The starting design is a 64-residue minibinder whose three helices lie against a eukaryotic ribosomal protein S8, covering several strands and an adjoining helix.

Target sequence: MKNTLWNISADLKNSQISRRNFMYQQKTKLIIAFLDILWDEGFILGYKIYSADSNILKIFLKYKNGNPVINSVKPISKPSQQIYYSVSQLWKLDSKKNLIILTTSKGLMTVNECKRAQIGGKPLFIIR

Starting design: MTLEEKLKALIELWDEFDQFLEENAGPEGEAASAAYTQKFIVRLEEMKKDKELFRAYKEWVKNN

Predicted complex (target, then binder):
Amino acid sequence: MKNTLWNISADLKNSQISRRNFMYQQKTKLIIAFLDILWDEGFILGYKIYSADSNILKIFLKYKNGNPVINSVKPISKPSQQIYYSVSQLWKLDSKKNLIILTTSKGLMTVNECKRAQIGGKPLFIIR
Amino acid sequence: MTLEEKLKALIELWDEFDQFLEENAGPEGEAASAAYTQKFIVRLEEMKKDKELFRAYKEWVKNN
């Protein structure tokens, strides 16, 4: 499902505009990997399984001083035109203001994780 | 406390938080939910300093 991450990013945006405390999403391995990164980076409070029978996750949204912690979730490339970045190219990216998430041979990883592991990948999202 | 005991406490903390949000859903509960969430975040951040506990909790969540 190439559009799964785009669906959750849109849902995240809509839910935070509405100031909801939580949102629901279909449980998939890809969604869990994405949420684990957001959780580790402090963009969400966490998640839990809402319904094991229906494979539904409940995601708890995070706000700071009444404002969403996630300001934007933007895809970097179209699904059909994903560009590989080597480790040396990753060092050139501005990651100070942005969380950049890549698909790699080891799954979803941040730029910083890729630098530590010395592997490249295809950038998917910028989160700020 | 053992890792298992710490994990049970964290699960209970999350369940209390979840129940509070459900009970205070809607416009009239918005301020209470925001205040409770801030207190919860403080407690959560303290518990996340225990990396072994945090990792175990994340693994538990994926299976439960």
């Amino acid at each position: 499902m190439k559009n799964t991450l785009w669906n959750i990013s849109a849902d995240l945006k809509n839910s935070q505009i509405s100031r909801r405390n939580f949102m629901y999403q279909q449980k998939t391995k890809l969604i869990i990997a994405f949420l684990d990164i957001l959780w580790d980076e402090g963009f969400i409070l966490g998640y839990k399984i809402y319904s094991a029978d229906s494979n539904i996750l409940k995601i708890f949204l995070k706000y700071k001083n009444g404002n969403p912690v996630i300001n934007s979730v933007k895809p970097i490339s179209k699904p059909s035109q994903q560009i590989y970045y080597s480790v040396s190219q990753l060092w050139k990216l501005d990651s100070k203001k942005n969380l950049i998430i890549l698909t790699t041979s080891k799954g979803l990883m941040t730029v910083n994780e890729c630098k530590r592991a010395q592997i490249g990948g295809k950038p998917l999202f910028i989160i700020r | 406390m053992t890792l298992e005991e710490k994990l049970k406490a964290l699960i209970e903390l999350w369940d209390e938080f979840d129940q509070f949000l459900e009970e205070n859903a809607g416009p009239e509960g918005e301020a209470a939910s925001a205040a409770y969430t801030q207190k919860f975040i403080v407690r959560l951040e303290e518990m996340k300093k225990d990396k072994e506990l945090f990792r175990a909790y994340k693994e538990w969540v994926k299976n439960n």

All structures and binding outcomes here are computed, and none has been measured in a laboratory.

On binder helix 1, Trp14, Phe17 and Leu21 cover a patch around target Leu45 and Phe60, while Asp15, Asp18 and Glu22 form salt bridges with target Lys48 and Lys58. Helix 2 rests Ile41 on target Leu45. Helix 3 gathers Phe54, Tyr57 and Lys58 around target Trp39 and sets Val61 against target Tyr47. Each trial modifies the best design so far, called the template, and is compared with it.

## Trial 1: Position 61

With phenylalanine in place of Val61, predicted affinity is lower. The ring keeps valine's contact with target Tyr47 and also reaches target Lys48, Ile49 and Leu57. Elsewhere, binder Leu21 leaves target Asn21 and Phe22, and binder Lys62 loses its salt bridge to target Asp36. Accommodating the ring may disturb the wider fit.

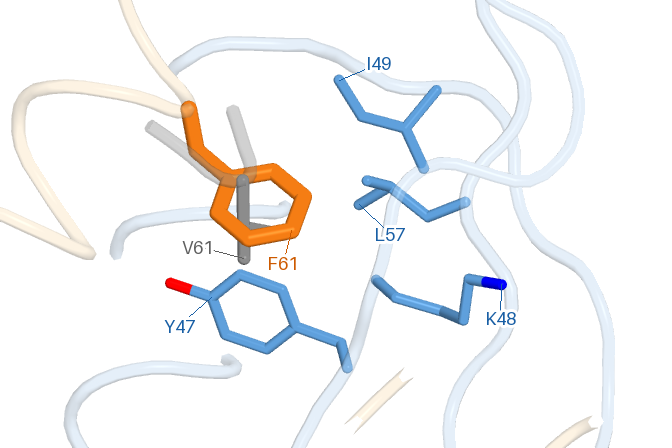
Phenylalanine (orange) in place of Val61 (gray), with target Tyr47, Lys48, Ile49 and Leu57 in blue. Here and below, any dashes link polar atoms that lie close in one sampled model; the description keeps to bonds found in a majority of the models.

## Trial 2: Position 61 again

Tryptophan in place of Val61 underperforms in silico. The indole lies against target Lys48 and gives up target Tyr47, which suggests that it is too large to sit where valine does.

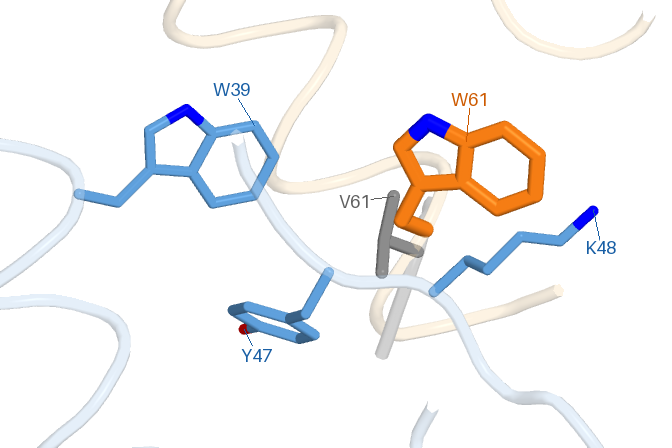
Tryptophan in place of Val61, near target Trp39, Tyr47 and Lys48.

## Trial 3: Position 44

Isoleucine in place of Leu44 gives higher predicted affinity, and this design becomes the template. Leucine only grazes target Leu45, and isoleucine makes no lasting target contact, so the contacts do not explain the gain. Moving the side chain's branch point might alter how the binder's helices fit together.

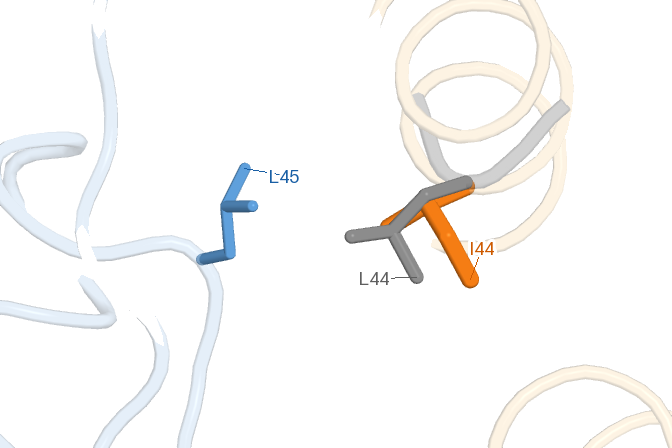
Isoleucine in place of Leu44, with target Leu45.

## Trial 4: Position 22

Isoleucine in place of Glu22 leaves predicted affinity about the same, and the template keeps glutamate. The edit removes a salt bridge to target Lys58, and the binder shifts, bringing its Trp14 against target Trp39 and Lys48. Either the bridge contributes little or the new contacts compensate.

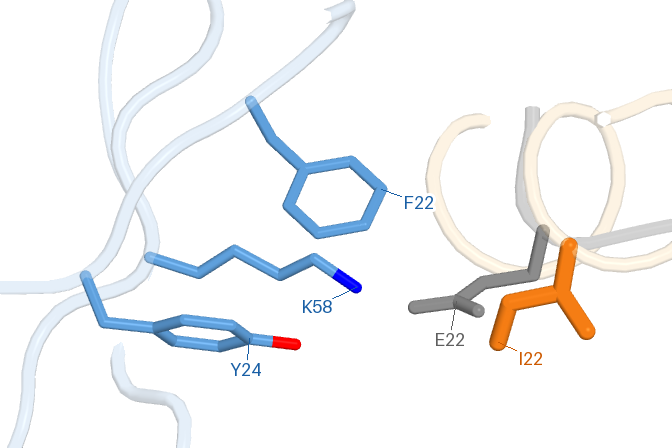
Isoleucine in place of Glu22, with target Phe22, Tyr24 and Lys58.

## Trial 5: Position 17

With tyrosine in place of Phe17, the design roughly matches the template in silico and is not adopted. Both rings cover target Leu45 and Phe60, so this patch seems to accept the added hydroxyl without benefiting from it.

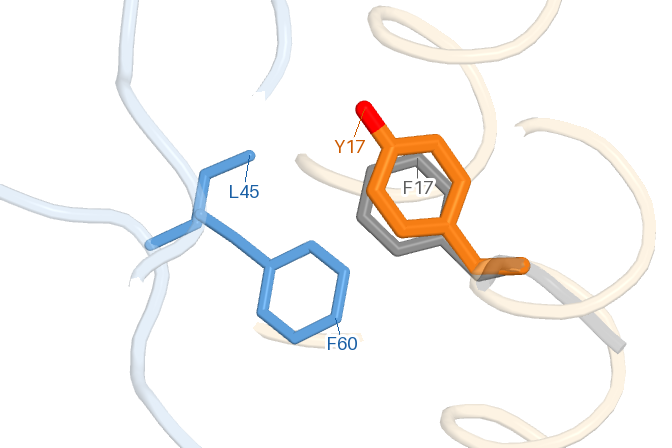
Tyrosine in place of Phe17, beside target Leu45 and Phe60.

## Trial 6: Positions 22 and 61

Lysine in place of Glu22, together with methionine in place of Val61, is expected to make a much weaker binder. The new lysine loses the salt bridge to target Lys58 and could repel that residue. Methionine retains target Tyr47 and extends to target Ile49. Both charge reversal and extra bulk are plausible costs, and this trial cannot separate them.

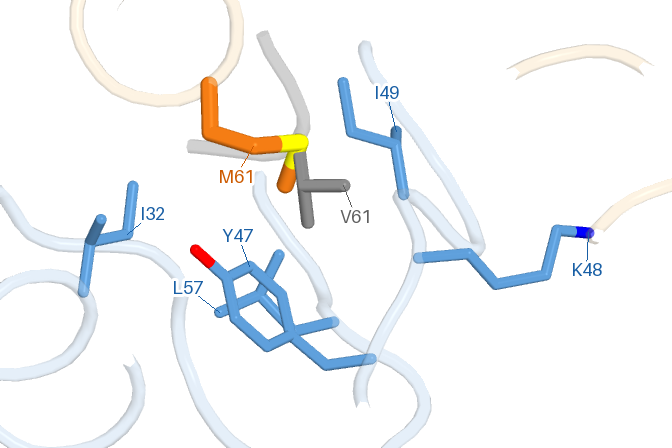
Methionine in place of Val61, with target Tyr47, Ile49 and their neighbours.

## Trial 7: Position 14

Phenylalanine in place of Trp14 outperforms the template in silico by a wide margin and is carried forward. The smaller ring keeps target Gly46 and Phe60, and trades target Leu45 for Trp39 and Tyr47. Binder Tyr57 also settles against target Tyr47 and hydrogen-bonds to its backbone.

Because glycine has no side chain, target Gly46 offers a spot where a ring can approach the strand closely. Phenylalanine probably fits there more neatly, letting helix 3 close in too. Binder Leu21 and Lys62 lose the same contacts as in trial 1, so those losses alone cannot decide an outcome.

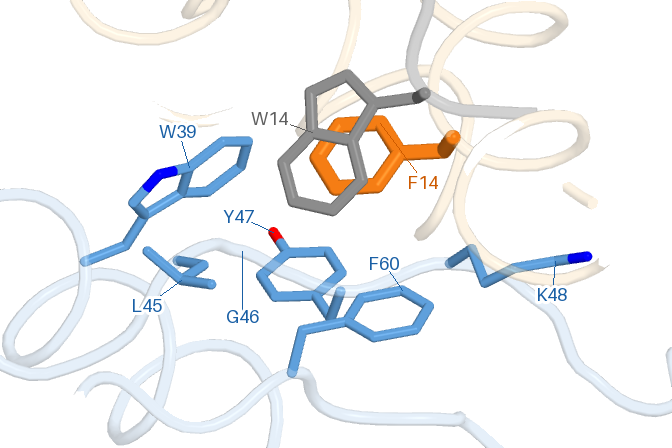
Phenylalanine in place of Trp14, among target Trp39, Leu45, Gly46, Tyr47, Lys48 and Phe60.

## Trial 8: Position 44 again

Predicted affinity is far lower with tryptophan in place of Ile44. Isoleucine only brushes target Trp39 and Leu45 in this template. The indole makes fuller contact with target Trp39, but binder Phe14 loses target Tyr47. A bulky group here likely crowds the arrangement around Phe14.

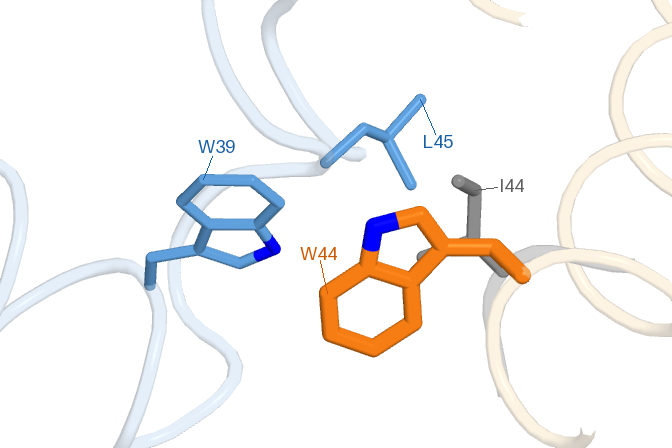
Tryptophan in place of Ile44, near target Trp39 and Leu45.

## Trial 9: Position 17 again

The design with tryptophan in place of Phe17 is expected to be a weaker binder. Phenylalanine spans target Leu45 and Phe60, whereas tryptophan holds only the latter, and binder Phe14 again parts from target Tyr47. A single six-membered ring appears to match this patch better than a fused pair.

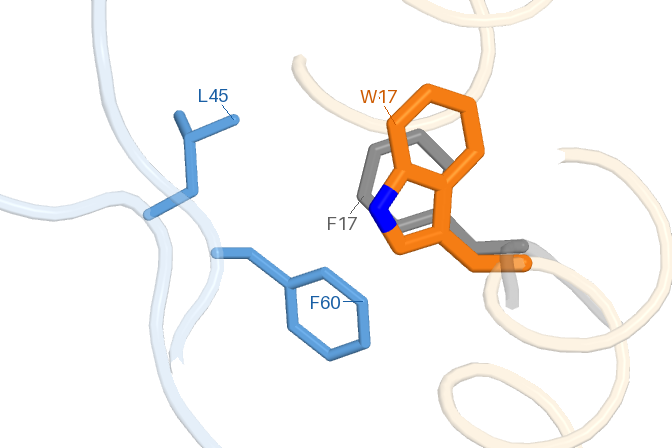
Tryptophan in place of Phe17, with target Leu45 and Phe60.

## Trial 10: Position 15

Threonine in place of Asp15 makes no appreciable difference to predicted affinity, so aspartate stays. The salt bridge to target Lys48 gives way to a glancing contact. Binder Asp18 pairs with the same lysine, which may make a second acid dispensable.

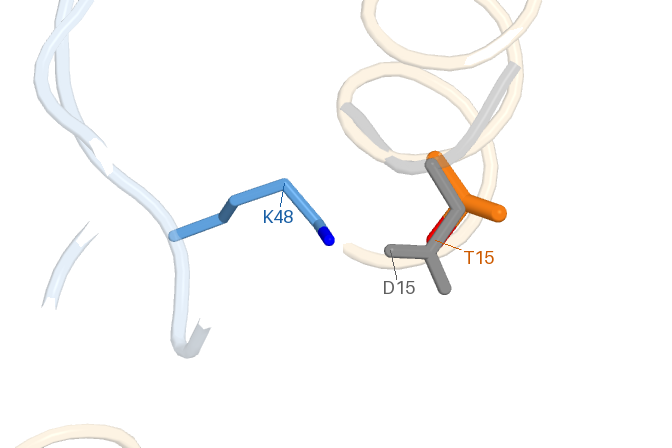
Threonine in place of Asp15, next to target Lys48.

## Trial 11: Positions 57 and 61

Combining tryptophan in place of Tyr57 with leucine in place of Val61 underperforms badly in silico. Tyrosine lies against target Trp39 and Tyr47 and hydrogen-bonds to the latter's backbone, while tryptophan merely skims Trp39. Leucine touches more of the target than valine does, but the backbone hydrogen bond from position 61 to target Lys27 disappears. Helix 3 seems less well seated, though either edit could be responsible.

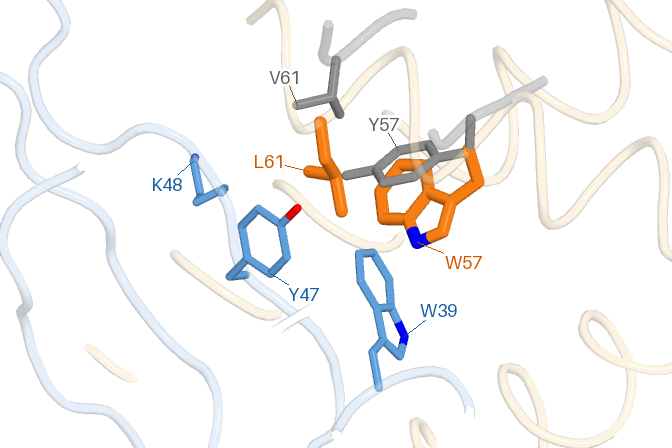
Tryptophan in place of Tyr57 and leucine in place of Val61, with target Trp39, Tyr47 and Lys48.

## Trial 12: Positions 21 and 58

With methionine in place of Leu21 and glycine in place of binder Lys58, predicted affinity is essentially unchanged, and neither edit is kept. Position 21 lets go of target Phe60. Glycine sheds the lysine's packing against target Asp36 and Trp39, along with its salt bridge to target Asp40. Binder Phe54 now meets both aspartates, perhaps offsetting the losses.

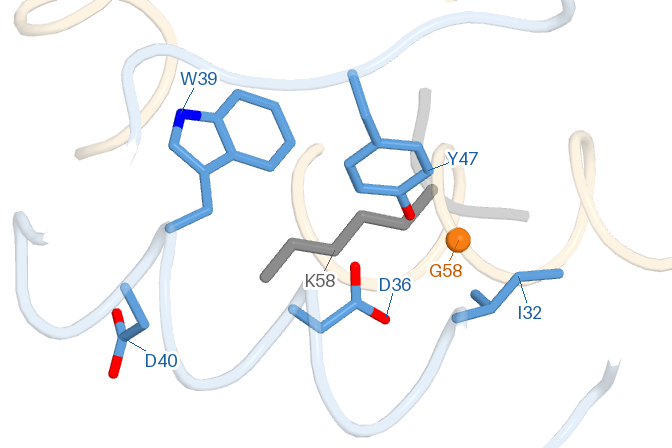
Glycine in place of binder Lys58, facing target Ile32, Asp36, Trp39, Asp40 and Tyr47.

## Trial 13: Position 40

Valine in place of Phe40 lowers predicted affinity. Phenylalanine has only a light contact with target Leu45, and valine has no persistent one. More telling, binder Phe14 loses target Tyr47 and binder Lys58 loses target Trp39. The ring at position 40 may brace the interface from within the binder.

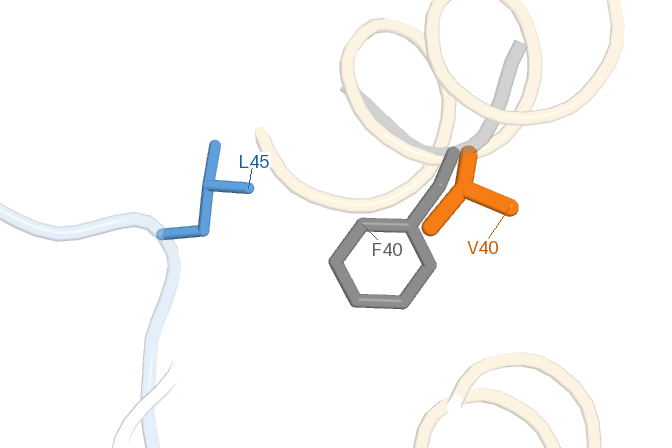
Valine in place of Phe40, with target Leu45.

## Trial 14: Position 40 again

Threonine in place of Phe40 is expected to give a far weaker binder. As with valine, the light touch on target Leu45 goes and binder Phe14 separates from target Tyr47. Threonine is close to valine in size but polar, so the larger penalty suggests that this site needs hydrophobic character as well as volume.

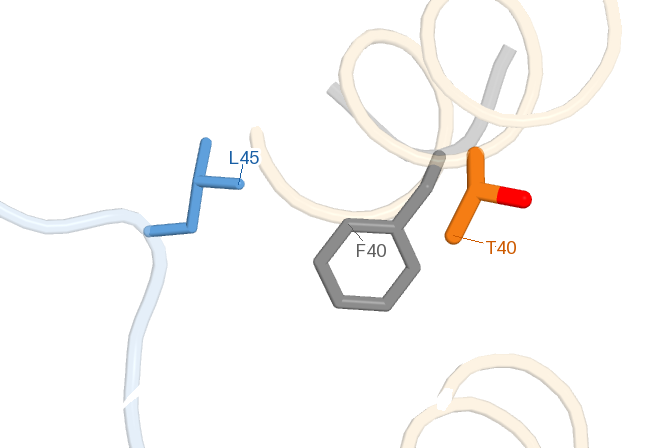
Threonine in place of Phe40, with target Leu45.

## Trial 15: Positions 17 and 54

With tyrosine in place of Phe17 and isoleucine in place of Phe54, predicted affinity is higher, and both edits enter the template. Each position keeps its partners: target Leu45 and Phe60 for the tyrosine, target Trp39 for the isoleucine. Around them, binder Phe40 closes on target Leu45 and binder Ile44 on target Trp39, although binder Tyr57 loses its packing with target Tyr47.

Helix 2 may therefore sit more snugly. Tyrosine alone is neutral in trial 5, which hints at a role for Ile54, but that template still has Trp14, so the gain can only be assigned to the pair.

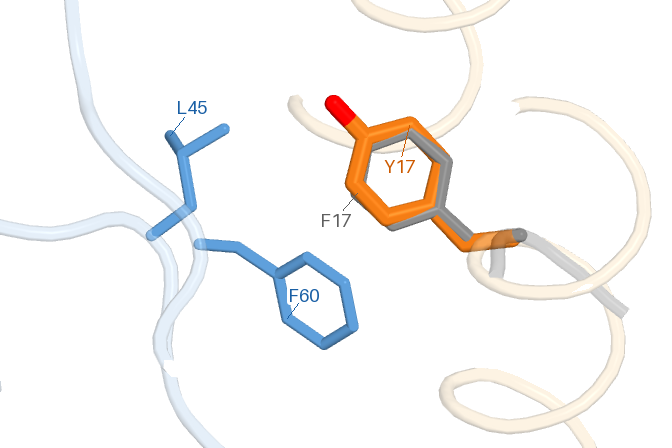
Tyrosine in place of Phe17, against target Leu45 and Phe60.

## Trial 16: Back to position 44

Leucine in place of Ile44 performs about as well as the template in silico, and isoleucine is retained. Contact with target Trp39 loosens, and binder Phe14 loses target Tyr47 and Lys48 at no evident cost. Isoleucine's advantage in trial 3 apparently depends on the surrounding residues.

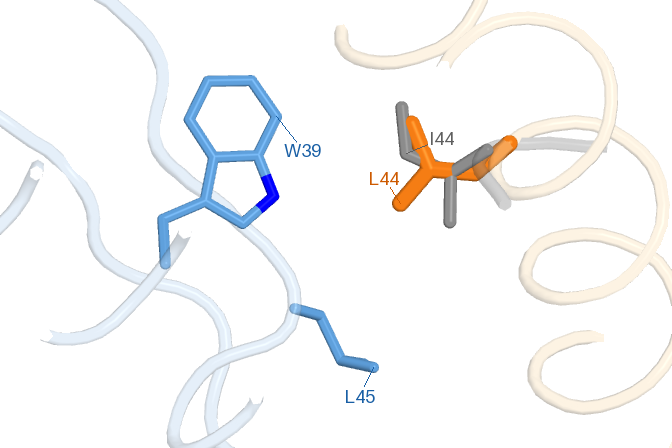
Leucine in place of Ile44, near target Trp39 and Leu45.

## What the predictions favor

The best design overall comes from trial 15. It carries Phe14, Tyr17, Ile44 and Ile54, and its predicted affinity is far higher than that of the starting design.

Final design: MTLEEKLKALIELFDEYDQFLEENAGPEGEAASAAYTQKFIVRIEEMKKDKELIRAYKEWVKNN

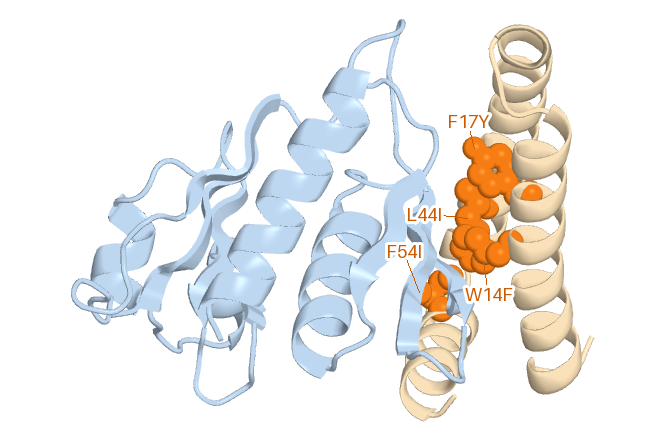
The whole final complex, with the target in pale blue, the binder in pale orange and the side chains that differ from the start as orange spheres.

The predictions favor a closely fitted hydrophobic surface over target Trp39, Leu45, Gly46, Tyr47 and Phe60. On binder helix 1, that means single aromatic rings: phenylalanine at 14, and phenylalanine or tyrosine at 17. On helix 2, they prefer a large nonpolar ring at 40 and isoleucine or leucine at 44. On helix 3, the favored arrangement has Ile54 (alongside Tyr17) on target Trp39, Tyr57 hydrogen-bonded to the backbone of target Tyr47, and a compact valine at 61.

Acidic binder residues complement target Lys48 and Lys58, with Asp18 reaching both, although the bridge from either position 15 or 22 can go with little predicted effect. The main things to avoid are small or polar residues at 40 and excess bulk elsewhere. Tryptophan fares worse than a smaller residue at 14, 17, 44 and 61, and every variant that enlarges position 61 underperforms in silico, even when the new side chain touches more of the target.